Side-chain chemistry at the interface of a small binder and a DinB family protein

A surface that mixes oily side chains with charged ones asks a binder to bury the first without stranding the second away from water. The site studied here, on a DinB family protein from Lewinellaceae, is such a surface, spread over helices and loops.

The target sequence is MISGSAKEIDRLDQALAALFVELSAYSDEQLNQRPAPGKWSPLMILHHLRLSEHYSHLYVTKKLKGDGPFANGKISDPFRLFLIWFVFNSGIKWKAPPGIGDGSLPETSSLQAVQTQWLAQRQQLREYLSALPDKLSGRAIYKHPYAGRLTLPGMVRFFGIHFTHHRKQVRRALERRI

The 65-residue starting binder is MSLLLSSSSLFEYRFRILISFLRNIRDFHKNGAKSVWKSPDPLDDDDDDDSPEDAPYFKFMVPPQ

This is the structural model for those sequences.
């Protein structure tokens, strides 16, 4: 079992469940509404988060099929995670990278659909991390475009930072309607 | 004054990480998921051997803007 990941995933699942309860007060039409031209709807934001976790899991699976050697986690891992948080919360805007945009996200969806898909993916991720040897907890298997290599506990912590950031974005998108 | 030198070295180490971290942001936003990402940690001695086919895995890791 990857060290500390079960506790962190439990926290993520609790936060996600709370968000689904919050959003259940809205119709799918409301949740598909973009707050402005070029801005994502609440459901597009949720799919972005869902796909971020999904492709992170697939990447780690691919990386672990290789024979290694795997890099070690570094003493700077917590600091590099903090820098991700800082940039996400800084208000600094960057031009979207090439090949990244809303063309990869469903333009319309439903809360039930994203909930069903994401909960299934979270269960698969939990099972995957639970089955891995404890010794992999210190290996820098994951990769973040800003921070570089991170351990698998670091990946789960990034999921929390990413979720918290986009949860604020969802709430702002809904506030603009009222 | 080893404590002062230790504190100064730690500040320099973190500052070097910050600069390299910002370079990674610039490079990713300029070149997309196909860019080669170096560790921002100057003490990291590991090679990154990901291939261009790995680019799709990173499409959703950062906020769009």
């Amino acid at each position: 079992m990857i060290s500390g990941s079960a506790k962190e995933i439990d926290r993520l699942d609790q936060a996600l469940a709370a968000l689904f309860v919050e959003l259940s007060a809205y119709s799918d039409e409301q949740l598909n509404q973009r707050p402005a031209p070029g801005k994502w709807s609440p459901l597009m934001i949720l799919h972005h988060l869902r796909l971020s976790e999904h492709y992170s899991h697939l990447y780690v699976t691919k990386k672990l099929k290789g024979d290694g050697p795997f890099a070690n986690g570094k003493i700077s891992d917590p600091f590099r995670l903090f820098l991700i948080w800082f940039v996400f919360n800084s208000g600094i805007k960057w031009k979207a990278p090439p090949g990244i945009g809303d063309g990869s996200l469903p333009e319309t969806s439903s809360l039930q659909a994203v909930q069903t898909q994401w909960l299934a993916q979270r269960q698969q991720l939990r099972e995957y991390l639970s089955a891995l040897p404890d010794k992999l907890s210190g290996r820098a298997i994951y990769k973040h475009p800003y921070a570089g290599r991170l351990t698998l506990p670091g990946m789960v912590r990034f999921f929390g930072i990413h979720f918290t950031h986009h949860r604020k974005q969802v709430r702002r998108a809904l506030e603009r309607r009222i | 004054m080893s404590l002062l030198l230790s504190s100064s070295s730690l500040f320099e180490y973190r500052f070097r990480i910050l600069i390299s971290f910002l370079r990674n942001i610039r490079d990713f936003h300029k070149n997309g998921a196909k860019s080669v990402w170096k560790s921002p940690d100057p003490l990291d001695d590991d090679d990154d051997d990901d291939s261009p086919e790995d680019a799709p895995y990173f499409k959703f890791m950062v906020p769009p803007q």

All structures and outcomes are computed rather than measured, with each edit judged from a predicted complex. Every candidate is compared with the parent sequence, the best design so far. Binder residues are spelled out, while three-letter names denote target residues.

The first candidate changes phenylalanine 21 to asparagine, aspartate 46 to glutamate and proline 56 to alanine. The phenylalanine, in the first helix, lies against Leu83, Ile84, Tyr146 and Ala147, the aspartate pairs with Lys74, and the proline grazes Tyr55. The predicted loss is large, and no reliable complex emerges. A polar amide in an oily patch is a plausible cause.

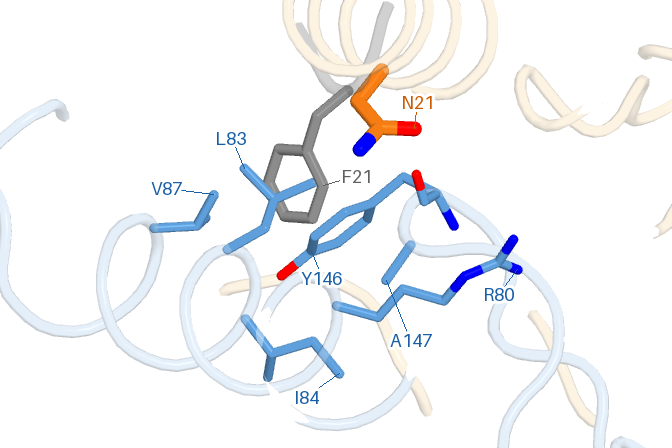
Phenylalanine 21 to asparagine near Leu83, Ile84 and Tyr146, with old side chains gray, new ones orange and target residues blue. In every panel, a dashed line is a polar contact in that particular model; the text counts only contacts that most of the models share.

Next come phenylalanine 28 to tyrosine and tryptophan 37 to alanine. The former touches Pro97, Ile100 and Pro145, the latter Lys143 and Pro145. The pair is computed to be favorable and becomes the parent sequence. Tyrosine keeps both proline contacts, while valine 36 gains a backbone hydrogen bond to Lys143, perhaps because the smaller alanine lets the second helix settle closer.

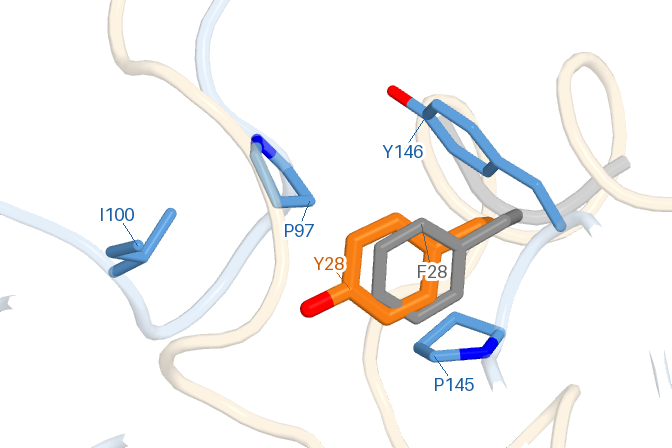
Phenylalanine 28 to tyrosine beside Pro97, Ile100 and Pro145.

Alanine 37 to valine is combined with leucine 43 to aspartate and serine 51 to aspartate. The alanine brushes Lys143, the leucine brushes Ser76 and Arg80, and the serine has no stable partner. This candidate is predicted to bind worse. Valine reaches Pro145 and aspartate 51 pairs with Lys62, but the backbone bond from valine 36 disappears, possibly displaced by the added bulk.

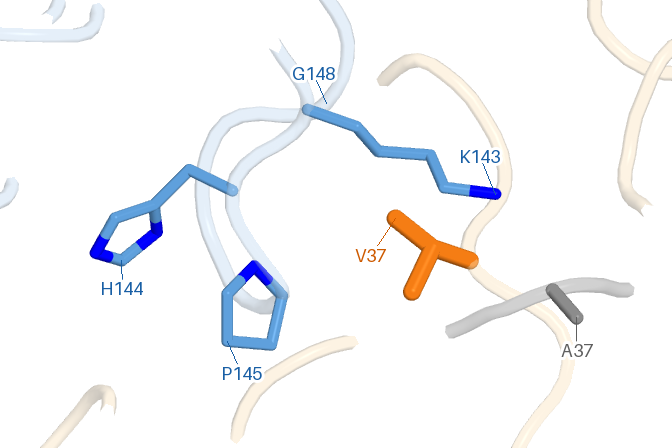
Alanine 37 to valine near Lys143 and Pro145, with the old binder laid onto the new pose.

Another candidate takes tyrosine 13 to histidine, serine 20 to tyrosine and aspartate 49 to lysine. Tyrosine 13 contacts Ile75 and Ser76, the serine grazes Tyr146, and the aspartate holds nothing steadily. The result is a predicted gain, and all three are carried forward. Histidine lets go of the target, but tyrosine 20 covers Ala147 and Gly148. Lysine 49, in the acidic loop, makes a backbone hydrogen bond to Lys63 and lies along Gly68, Phe70 and Arg149. Either new patch of contact could explain the gain.

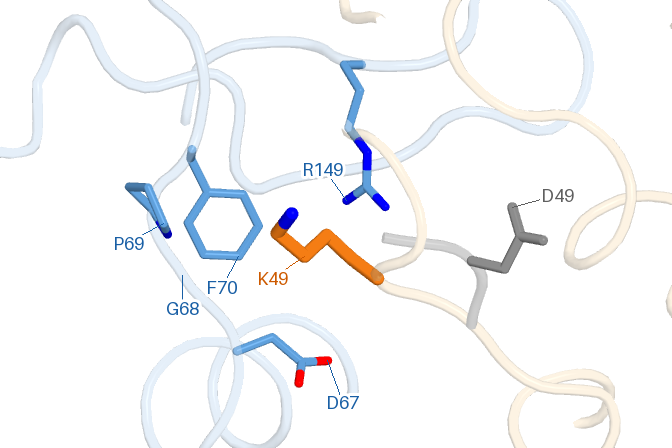
Aspartate 49 to lysine beside Gly68, Phe70 and Arg149.

Aspartate 54, paired with Lys62 and Lys63, then goes to arginine, and methionine 61, nestled against Ser52, Ser56, Pro145 and Phe158, goes to tyrosine. These edits are expected to hurt severely, leaving the binder's placement uncertain. Arginine would face like charges, and a rigid ring may not fit where methionine bends.

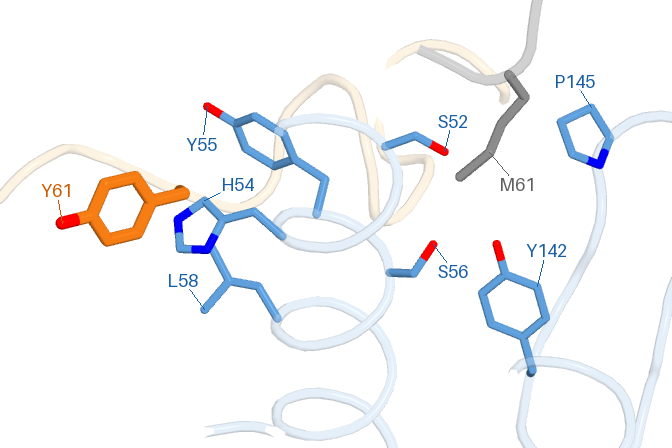
Methionine 61 to tyrosine near Ser52, Ser56 and Pro145, laid onto the parent's pose.

The following candidate changes tyrosine 28 to phenylalanine, leucine 43 to aspartate and proline 52 to glutamate. The tyrosine rests on Pro97, Pro145 and Tyr146, the leucine skims Ser76 and Arg80, and the proline has no lasting contact. It is predicted to bind far worse. Phenylalanine trades Tyr146 for Ile100, and aspartate 41 loses Arg80 and Arg149, suggesting that extra negative charge unsettles the acidic loop.

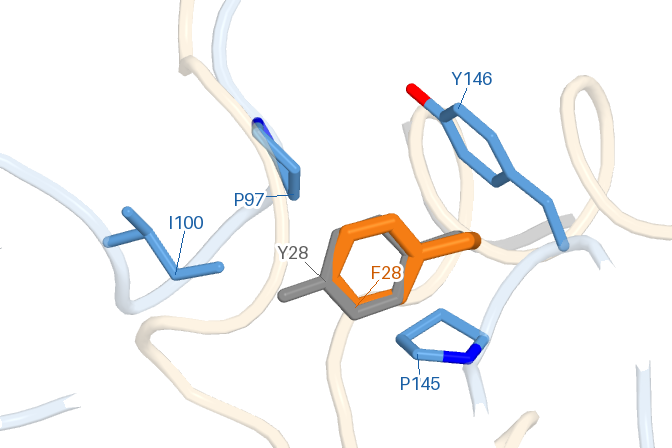
Tyrosine 28 to phenylalanine among Pro97, Ile100, Pro145 and Tyr146.

Glutamate 12 to aspartate, alanine 33 to proline and proline 56 to lysine involve little contact beyond a light touch from position 56 on Tyr55. Predicted binding is essentially unchanged, so the parent stays. The new proline meets Ile100, but these positions appear peripheral.

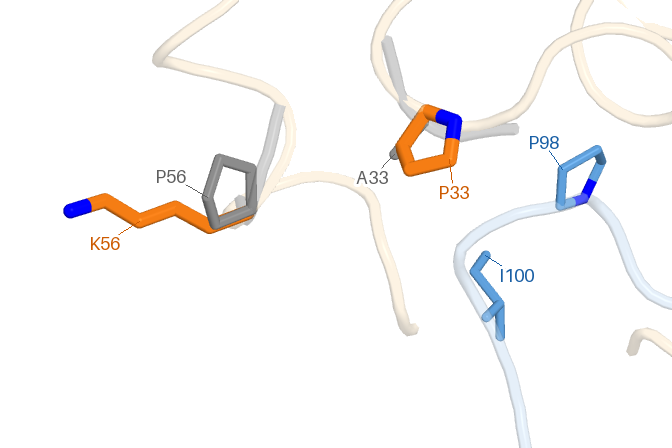
Alanine 33 to proline and proline 56 to lysine, with Pro98 and Ile100.

Tyrosine 28 to phenylalanine, at the Pro97, Pro145 and Tyr146 patch, is now paired with lysine 34 to alanine, which has no steady partner. The combination is computed to be unfavorable. The ring again swaps Tyr146 for Ile100, and alanine stays unengaged, which hints that the hydroxyl matters.

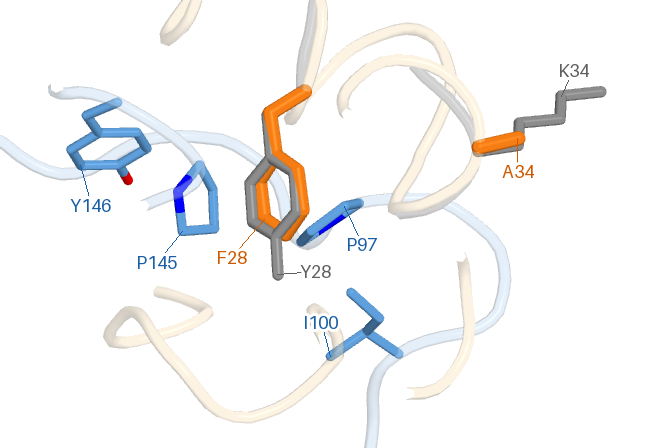
Tyrosine 28 to phenylalanine and lysine 34 to alanine, with Pro97, Ile100 and Tyr146.

Near the binder's C-terminus, a candidate takes tyrosine 57 to glutamate, phenylalanine 60 to serine and proline 63 to valine. The tyrosine lies on Tyr55, Leu58, Tyr59 and Lys62, the phenylalanine on Leu51, Ser52, Tyr55, Ser104 and Leu105, and the proline on Phe88. A large predicted loss follows, without a trustworthy structure. Removing two rings probably uncovers much hydrophobic surface.

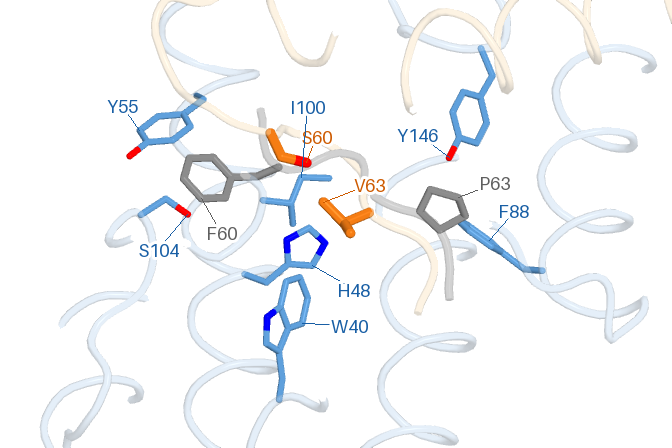
Phenylalanine 60 to serine and proline 63 to valine, with His48, Tyr55 and Phe88.

Glycine 32 to valine, serine 39 to alanine and aspartate 50 to alanine all fall in loops. The glycine skims Pro97 and Pro98, and the serine makes a backbone hydrogen bond to Lys143. The aspartate hydrogen-bonds to Tyr59 and pairs with Lys63, Lys143 and Arg149. The edits are predicted to diminish binding sharply. No replacement holds the target, and the loss of a carboxylate from that basic cluster is the likeliest cause.

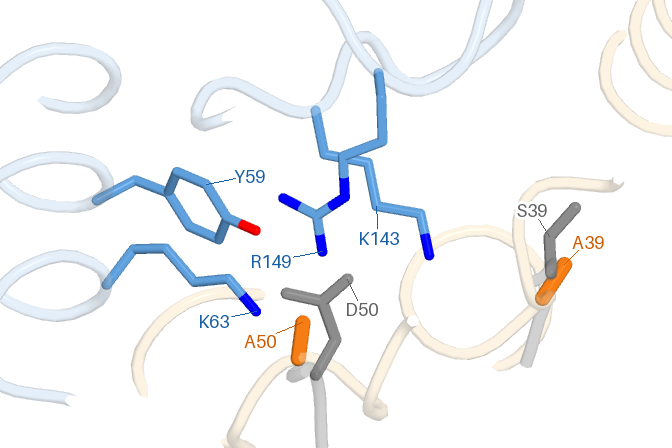
Aspartate 50 to alanine and serine 39 to alanine, with Tyr59, Lys63, Lys143 and Arg149.

Aspartate 50 to asparagine alters the same site, alongside isoleucine 17 to glutamine and lysine 59 to methionine. The isoleucine sits on Phe79 and Arg80, and the lysine grazes Gly99, Ile100 and Ser104. This candidate is expected to hurt greatly. Glutamine keeps only Phe79, and methionine settles on Gly99 and Ile100. Asparagine loses the aspartate's contacts despite its similar shape, suggesting that charge is what counts.

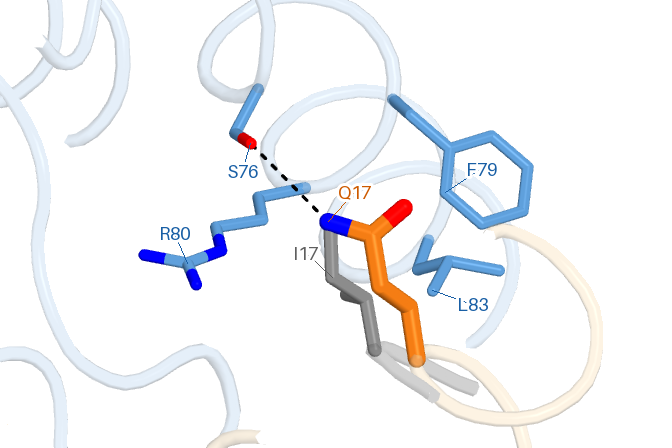
Isoleucine 17 to glutamine near Phe79 and Arg80.

Isoleucine 17 to leucine, over Phe79 and Arg80, next accompanies tyrosine 28 to phenylalanine, over Pro97, Pro145 and Tyr146. The pair is predicted to bind worse. Leucine keeps the same partners whereas phenylalanine loses Tyr146, so suspicion again falls on the missing hydroxyl.

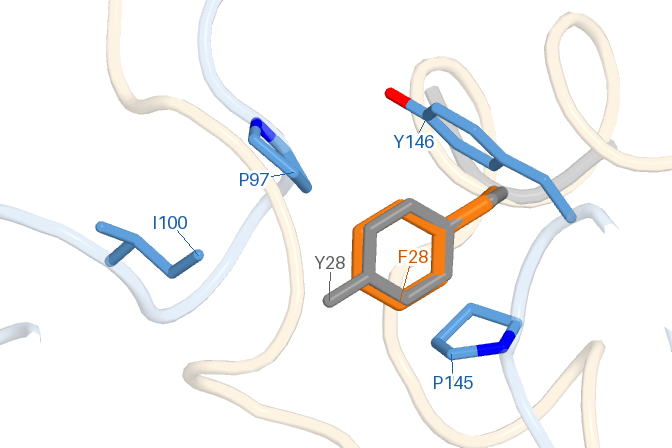
Tyrosine 28 to phenylalanine near Pro97, Pro145 and Tyr146.

A further candidate changes leucine 18 to isoleucine, phenylalanine 21 to lysine and phenylalanine 58 to tyrosine. Leucine 18 touches Leu83, phenylalanine 21 fills the patch around Ile84 and Val87, and phenylalanine 58 meets Tyr59, Lys143 and Pro145. It is computed to be highly unfavorable, with no dependable binding mode. Lysine, like asparagine earlier, probably suits the oily surroundings of position 21 poorly.

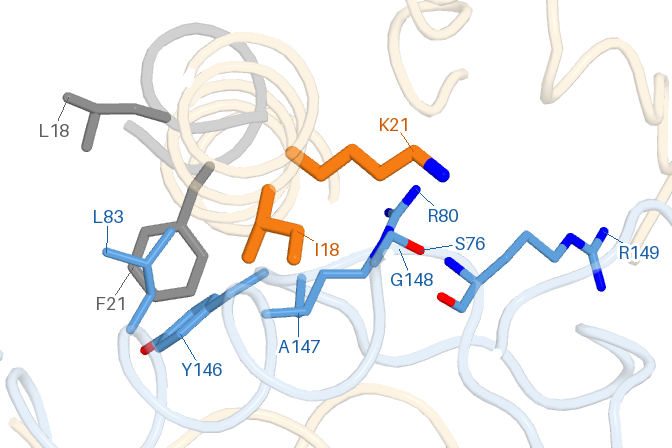
Phenylalanine 21 to lysine and leucine 18 to isoleucine near Leu83, Tyr146 and Ala147, laid onto the parent's pose.

Leucine 43 to aspartate and proline 64 to alanine replace light contacts, with Ser76 and Arg80 and with Trp94 respectively. The outcome is a predicted loss, even though aspartate bonds to Ser76 and Arg80 and alanine reaches Trp40. Those contacts do not explain it, though aspartate 47 does lose Arg149.

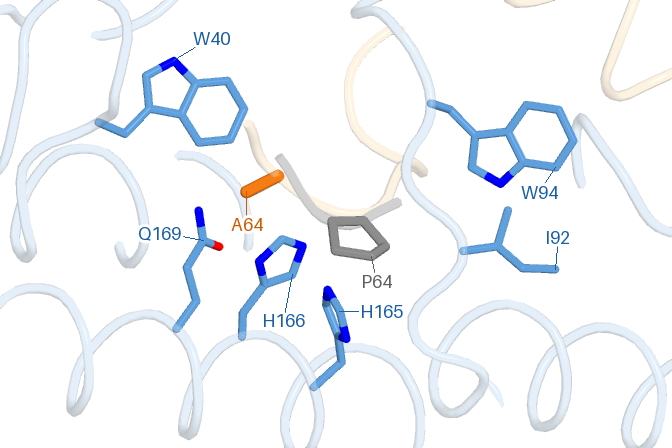
Proline 64 to alanine near Trp40 and Trp94.

Isoleucine 25 to proline comes with lysine 49 to phenylalanine and tyrosine 57 to histidine. The isoleucine touches Trp94 and Tyr146, the lysine runs along Phe70 and Arg149, and the tyrosine covers Leu58 and Tyr59. Together they are predicted to diminish binding heavily, and the complex is unresolved. Proline may break the first helix, and histidine offers less hydrophobic surface.

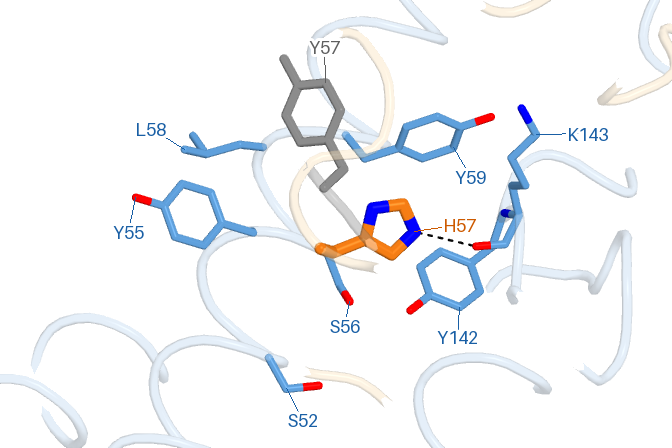
Tyrosine 57 to histidine near Tyr55, Leu58 and Tyr59.

Another set comprises asparagine 24 to tyrosine, tyrosine 57 to tryptophan and phenylalanine 58 to threonine. The asparagine hydrogen-bonds to the backbone of Tyr146, while the two rings of the third helix share Tyr59. The candidate is predicted to bind much worse and cannot be placed with confidence. A lost hydrogen bond, an oversized ring or lost packing could each be responsible.

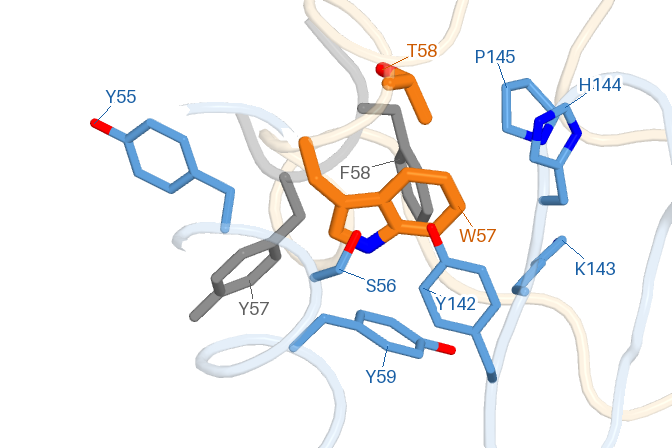
Tyrosine 57 to tryptophan and phenylalanine 58 to threonine, with Tyr55, Tyr59 and Pro145.

Isoleucine 17 to leucine, on Phe79 and Arg80, is then joined with proline 64 to alanine, which skims Trp94. The pair is computed to be neutral and is not kept. Leucine preserves its contacts, and alanine meets Trp40 and Ala96 and makes a backbone hydrogen bond to Gln169. This tolerance suggests that phenylalanine 28 and aspartate 43 caused the losses when each accompanied one of these edits.

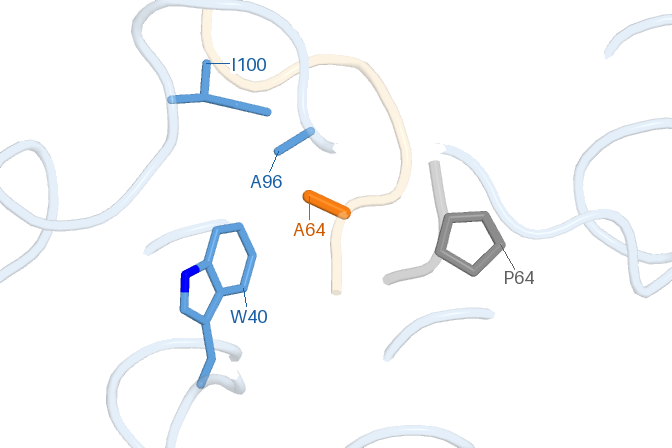
Proline 64 to alanine near Trp40 and Ala96, with the old binder laid onto the new pose.

The best design therefore carries histidine 13, tyrosine 20, tyrosine 28, alanine 37 and lysine 49. It is predicted to bind far better than the start, with a confidently modelled interface.

Its sequence is MSLLLSSSSLFEHRFRILIYFLRNIRDYHKNGAKSVAKSPDPLDDDDDKDSPEDAPYFKFMVPPQ

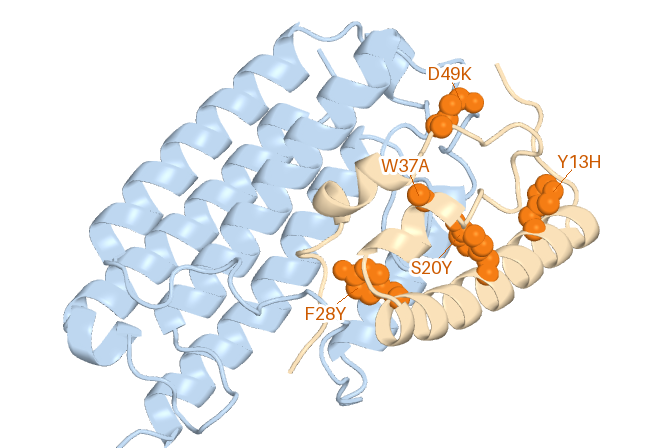
The final complex, with the target pale blue, the binder pale orange and changed side chains as orange spheres.

Although no edit is tested alone, the predictions favor a first helix with aliphatic residues at 17 and 25, phenylalanine 21 against Leu83, Ile84 and Val87, asparagine 24 at Tyr146 and tyrosine 28 between Pro97 and Pro145. They favor a small residue at 37, tyrosine 20 over Ala147 and lysine 49 along Phe70. The target's basic cluster appears to want carboxylates at 50 and 54, while its surface around Tyr55 and Tyr59 suits rings at 57, 58 and 60 and a flexible methionine at 61. The predictions argue against polar residues at 21, proline within the first helix, aspartate at 43, removal of the hydroxyl at 28 and loss of negative charge at 50 or 54.